# Antibody contacts on a PilZ domain

A surface that mixes charged and greasy side chains poses two problems at once. A binder has to cover the nonpolar groups while giving partners to the charges and backbone groups it takes out of water. The site considered here, on a PilZ domain-containing protein from unclassified Acidobacteriota, has arginine-rich strands beside a loop bearing leucine and valine. The binder is an antibody Fv.

Target: MVPGKTTSRPATSPSRRLTSRVPTPGDVWVYWRCHGREDVSRVRDMSMGGLFIETSEPKDEGVRARLDFLVQEGQIRADAEVRHASSGIGLGLKFTALSEQDRPKLAALLTRLRAARNSH

Starting design: VH: EVQLVQSGAEVKKPGESLKISCKGSGYSFDDYKMGWVRQMPGKGLEWMGIIDPEDGVTRYSPSFQGQVTISADKSISTAYLQWSSLKASDTAMYYCARNEGFFFYLDFWGQGTLVTVSS VL: DIVMTQSPDSLAVSLGERATINCKSSQSVLHKKSNIHFLAWYQQKPGQPPKLLIYWHDFLASGVPDRFSGSGSGTDFTLTISSLQAEDVAVYYCQQLYGDPLTFGQGTKVEIK

Structure prediction before any mutation:
Amino acid sequence: MVPGKTTSRPATSPSRRLTSRVPTPGDVWVYWRCHGREDVSRVRDMSMGGLFIETSEPKDEGVRARLDFLVQEGQIRADAEVRHASSGIGLGLKFTALSEQDRPKLAALLTRLRAARNSH
Amino acid sequence: EVQLVQSGAEVKKPGESLKISCKGSGYSFDDYKMGWVRQMPGKGLEWMGIIDPEDGVTRYSPSFQGQVTISADKSISTAYLQWSSLKASDTAMYYCARNEGFFFYLDFWGQGTLVTVSS
Amino acid sequence: DIVMTQSPDSLAVSLGERATINCKSSQSVLHKKSNIHFLAWYQQKPGQPPKLLIYWHDFLASGVPDRFSGSGSGTDFTLTISSLQAEDVAVYYCQQLYGDPLTFGQGTKVEIK
Repeated sequence: MVPGKTTSRPATSPSRRLTSRVPTPGDVWVYWRCHGREDVSRVRDMSMGGLFIETSEPKDEGVRARLDFLVQEGQIRADAEVRHASSGIGLGLKFTALSEQDRPKLAALLTRLRAARNSH
Repeated sequence: EVQLVQSGAEVKKPGESLKISCKGSGYSFDDYKMGWVRQMPGKGLEWMGIIDPEDGVTRYSPSFQGQVTISADKSISTAYLQWSSLKASDTAMYYCARNEGFFFYLDFWGQGTLVTVSS
Repeated sequence: DIVMTQSPDSLAVSLGERATINCKSSQSVLHKKSNIHFLAWYQQKPGQPPKLLIYWHDFLASGVPDRFSGSGSGTDFTLTISSLQAEDVAVYYCQQLYGDPLTFGQGTKVEIK
């Protein structure tokens, strides 16, 4: 029996977005409201500029949503817009507004998620 | 500054109708739900229900379903609580309170509207 | 309905001493995946509307003095005032925001001994 090597090198792949996204290795959940619909979805990945949420809800590009992260950093509230939809998989959203009070919390969340991914 | 300003105290007789108001300012009214809370004299807080002003959809506590009507006029940033026929047991303080929805909290409260119903 | 039960109904505490208020829910208010308890605490001073103190069981609301703290898990929650001040005379309510309908505890009156 062979003790496992401590960590495998993370796969490097180019981002298709202008800002680098980080996967959420722990569960990150967001409460979202969009035109009479509200739900709680898992966040697959996120950056300071946006996120991808896992949902089967069909939404057109350009539709606005209000987001609230359910995280240990406290409530982080953002407005967002659907930028691409993957039918049956999820929605890619770009942040359109984030308060000055909540911006440091989002930065702290991302710092924690990046640290957790590295596990060092 | 978020403010919720309620209409003034009311003295009514049983059987009369009443509509009290709650005007929100200092925030985007459509982005939050508005809840109503009853406090009977000397008693605790009771959640009555909420409305989403964006689409007018309401949810009522079962204890208040069919007893009151919650509504909103988003063009004037105002929510309403309404009785078609008041009873003496409706004598209470009524608060509006801003809410994001379930999972959050009532972060700002109006000053309250005292409704007194007596013969 | 999720029933919220507070204890004690009233509490007399000397100025500068610790006040402890308990709240028990009949069902869990924990969203297990996010590890967030959807429970809030409110303060209602005499003649005033309620004011938010604590959200998600242990987060201090903006502008609330740090002598207030929340703790607990699952179904058992505590509001603590580490050093009671005269302006803390009030009725305190817990509220769950996990289930429909939203429900309050019956309140705990805190007085100066």

Numbering is sequential along each chain and follows no antibody scheme. All structures and outcomes here are computed predictions, untested by experiment. Each candidate is built on the running best and compared with it.

## The nonpolar patch around target L70

The first candidate combines heavy D30→T, heavy F104→Y and light S34→A, and the result is a large predicted loss. In the starting design, heavy D30 has no lasting contact, heavy F104 lies against target Y31, D68, L70 and Q75, and light S34 rests on target L70. The candidate cannot be placed reliably on the target, so its contacts are unknown. Burying a new hydroxyl at heavy 104 could be costly, but the three mutations cannot be separated.

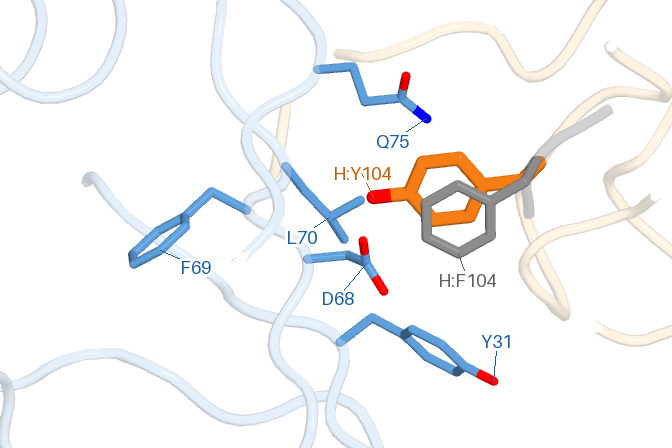
Heavy F104→Y near target Y31, D68, L70 and Q75, with the old side chain gray, the new one orange and target residues blue. These views use one predicted model apiece and draw its polar contacts as dashes; only those that persist from model to model count as bonds in the text.

Light H31→F is predicted to bind better. The histidine only grazes target V40 and L70, whereas phenylalanine settles against L70, and light S34 gains a hydrogen bond to that residue's backbone. A nonpolar ring probably suits the leucine better than a polar imidazole does. This candidate becomes the running best.

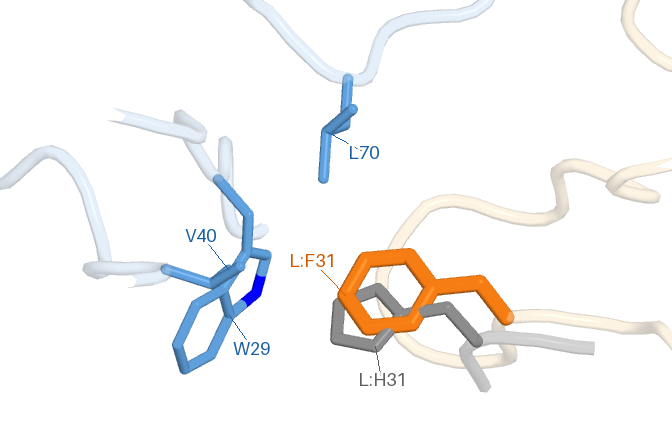
Light H31→F with target W29, V40 and L70.

Heavy F102→L leaves predicted binding essentially unchanged. The phenylalanine just brushes target Y31, and leucine makes no persistent contact, so the ring appears dispensable. Elsewhere, heavy E54 meets target G36 and heavy F104 meets target L70. The running best stays.

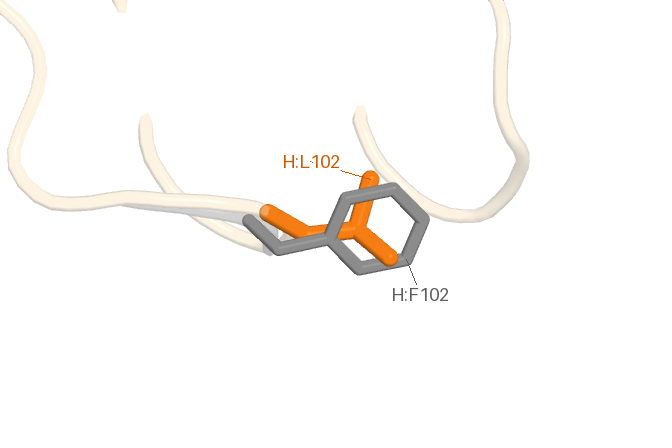
Heavy F102→L, with no target residue close enough to draw.

## The heavy-chain loops and the target's strands

With heavy D31→N, the calculation shows no real preference. Both residues make backbone hydrogen bonds with target R33 and R66, and asparagine also leans on R66. Backbone bonds need no side-chain charge, which may explain the tolerance. The mutation is not kept.

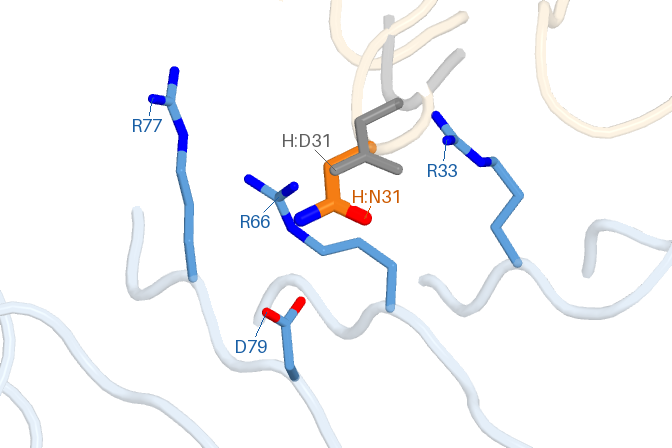
Heavy D31→N among target R33, R66, R77 and D79.

Heavy F104→L is predicted to bind about as well as the running best, which stands. The ring touches target Y31, D68 and Q75, while leucine retains only D68. Heavy E54 gains a salt bridge to target R33 and a hydrogen bond to the G36 backbone, though heavy D31 comes near the like charge of target D79. These shifts may balance out.

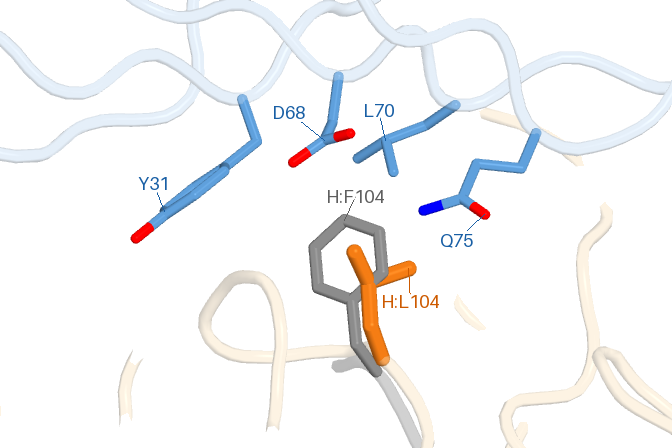
Heavy F104→L with target Y31, D68, L70 and Q75.

Together, heavy Y32→N, heavy E100→L and light S34→P are disfavored by the calculation. Heavy N32 preserves the tyrosine's hydrogen bond to target R77 but covers less of it. Heavy E100, despite lying near the acidic target D68, forms salt bridges with R66 and R77 and a hydrogen bond with Q75, whereas leucine merely rests on R77. Light P34 touches target W29 and L70 but cannot donate the serine's hydrogen bond. The missing polar bonds are a plausible cause, though no single mutation can be blamed.

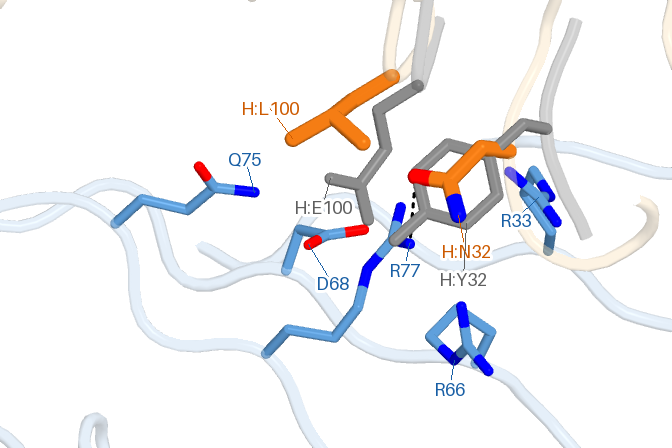
Heavy E100→L and Y32→N with target R33, R66, D68, Q75 and R77.

Heavy D52→Y brings neither a predicted gain nor a loss and is set aside. A salt bridge with target R33 gives way to a ring lying against that arginine, and heavy Y32 loses its hydrogen bond to target R77. Arginine offers a flat face and an aliphatic stem as well as a charge, so surface contact may substitute for the ion pair.

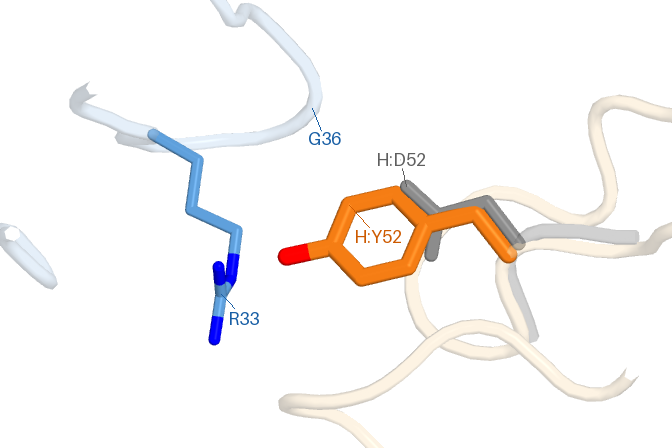
Heavy D52→Y beside target R33 and G36.

The combination of heavy E100→Q, light F31→H and light S34→A is predicted to bind worse. Glutamine keeps the hydrogen bond to target Q75 and adds a backbone bond with R33, but loses the salt bridges to R66 and R77. Light H31 gives up the close contact with target L70, and light A34 touches W29 and L70 without bonding to the backbone. Because this candidate also reverses an earlier gain, the cost of removing the charge is uncertain.

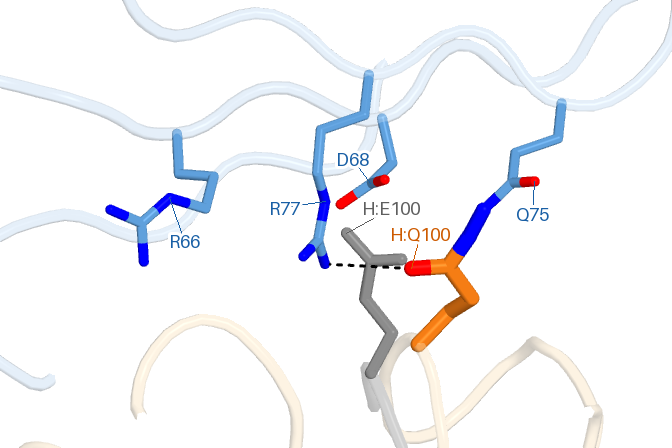
Heavy E100→Q with target R66, D68, Q75 and R77.

## CDR-H3 and the loops that flank it

For heavy F103→M, the prediction is level with the running best. Phenylalanine only skims target V40, while the flexible methionine fits against both V40 and Y31. The extra contact brings no evident benefit, and the mutation is dropped.

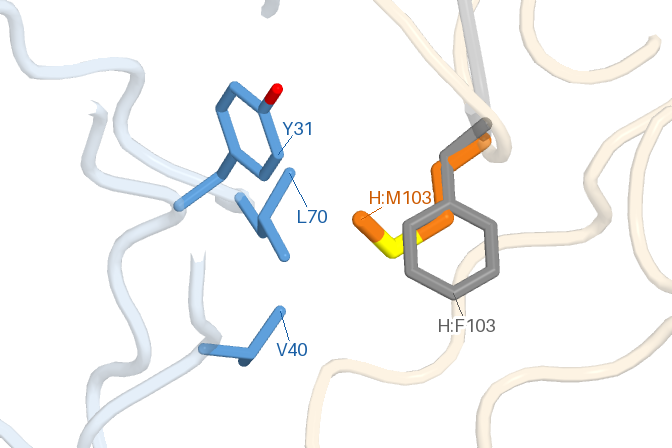
Heavy F103→M near target Y31, V40 and L70.

Pairing light S34→I with light Y55→S is strongly disfavored by the calculation. In the running best, light S34 bonds to the backbone of target L70, and the framework residue light Y55 lies against target Q75. Isoleucine adds branched bulk and lacks the hydroxyl, while serine removes a broad ring. Either could disturb the hold on the target loop, but the model finds no dependable arrangement to inspect.

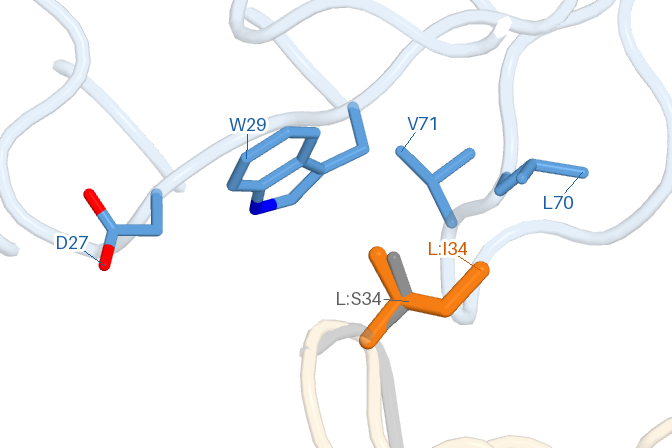
Light S34→I, overlaid on the earlier design's pose, with target D27, W29, L70 and V71.

Heavy D52→M with heavy F102→L yields a predicted gain, and both pass into the running best. Methionine lies along target R33 in place of the salt bridge, and heavy L102 again has no lasting contact. Heavy Y105 gains a hydrogen bond to target R77, although heavy D31 approaches the like-charged target D79. Since heavy F102→L alone was neutral, the methionine or the pairing probably matters. Tyrosine also covered R33 without a gain, so that contact is not the whole explanation.

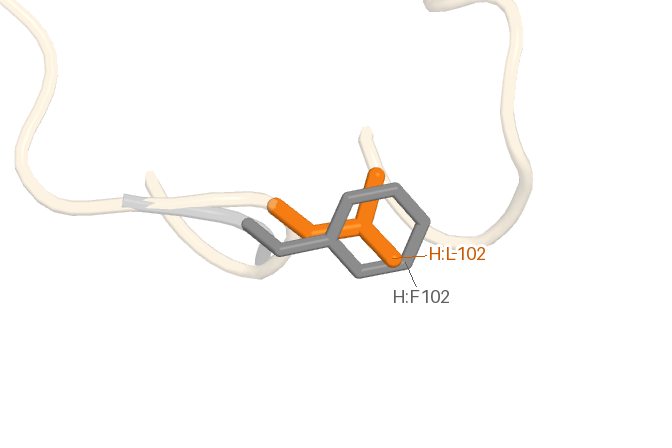
Heavy F102→L, shown without target residues because none is near enough.

## CDR-L1, CDR-H3 and the target loop

On its own, light S34→A gives a predicted loss. Alanine still touches target L70, but the hydrogen bond to the L70 backbone and a backbone bond with Q72 both disappear. Heavy Y105 also loses its bond to target R77, while light Y55 gains one to the Q75 backbone. The serine hydroxyl appears to anchor CDR-L1, which may contribute to the earlier losses involving this position.

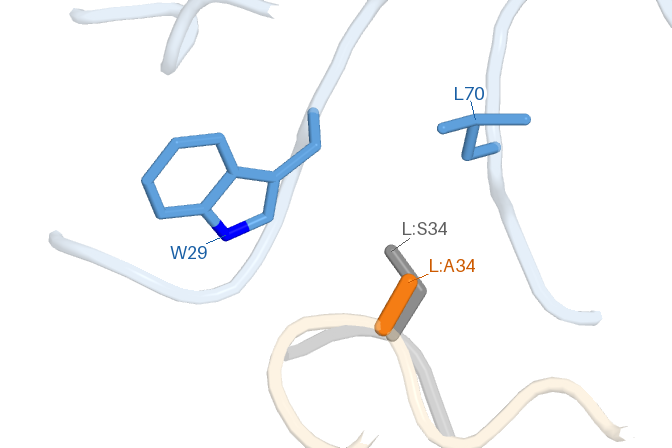
Light S34→A next to target W29 and L70.

The calculation favors heavy F103→L, light I36→L and light Y98→L as a set, and all three join the running best. Heavy L103 only grazes target V40 and L70, where phenylalanine sat against V40. Light L36 covers target L70 and V71 as isoleucine did, and light 98 has no persistent contact in either form. These contacts do not explain the gain. It may be indirect, since heavy D55 gains a salt bridge to target R33 and light Y55 a hydrogen bond to the Q75 backbone, although light F59 leaves target E73.

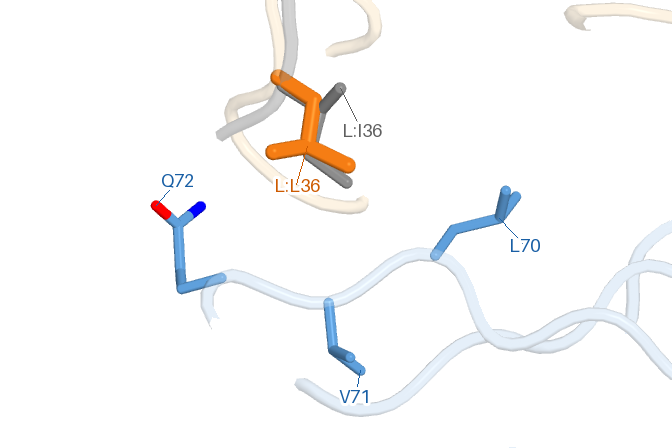
Light I36→L against target L70, V71 and Q72.

Heavy L102→F, heavy Y105→E and light L36→Q together are predicted to bind far worse. Heavy F102 reaches target Y31 and V40, where leucine only brushed Y31. Heavy E105 hardly reaches target Q75, which the tyrosine both covered and hydrogen bonded. Light Q36 trades nonpolar contact with target L70 and V71 for a bond to the V71 backbone. The salt bridges from heavy E54 and D55 to target R33 vanish, as does the bond from light S34 to the L70 backbone. The two polar replacements are likely causes, but neither is tested alone.

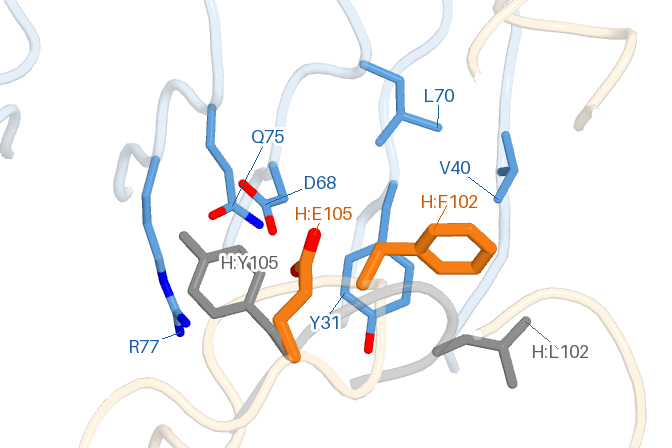
Heavy L102→F and Y105→E with target Y31, V40, D68, L70, Q75 and R77.

## The assembled interface

The best design overall carries heavy D52→M, F102→L and F103→L with light H31→F, I36→L and Y98→L. It is predicted to bind far better than the starting design, and its interface is modelled with confidence.

Final design: VH: EVQLVQSGAEVKKPGESLKISCKGSGYSFDDYKMGWVRQMPGKGLEWMGIIMPEDGVTRYSPSFQGQVTISADKSISTAYLQWSSLKASDTAMYYCARNEGLLFYLDFWGQGTLVTVSS VL: DIVMTQSPDSLAVSLGERATINCKSSQSVLFKKSNLHFLAWYQQKPGQPPKLLIYWHDFLASGVPDRFSGSGSGTDFTLTISSLQAEDVAVYYCQQLLGDPLTFGQGTKVEIK

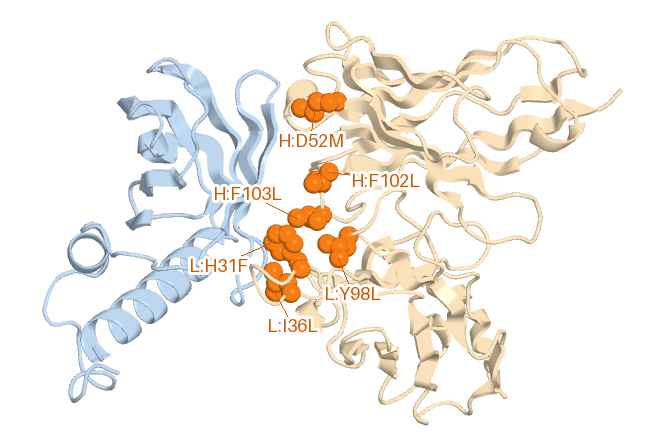
The final complex, with the target pale blue, the binder pale orange and side chains that differ from the start as orange spheres.

## What the target wants

The predictions favor nonpolar cover for target L70 and V71, supplied by light F31, L36 and W56 and heavy F104. The same loop wants hydrogen bonds to its backbone, with the small hydroxyl-bearing light S34 the best-supported example. Aromatic residues, light Y55 and heavy Y105, flank target Q75, though neither is tested alone.

On the strands, the favored design answers arginines with acids. Heavy E100 pairs with target R66 and R77, heavy D107 with R77, and heavy D31 with R64. Heavy E54 and D55 pair with target R33, while heavy M52 covers its side. Heavy K33 meets the acidic target E38.

The calculation tolerates asparagine at heavy 31, leucine at heavy 102 or 104, and methionine at heavy 103, so aromatic bulk in that part of CDR-H3 appears optional. It argues most directly against removing the light S34 hydroxyl or returning light 31 to histidine. On evidence from combined mutations only, it also discourages neutralizing heavy E100, making light 36 polar, or stripping the rings from around target Q75.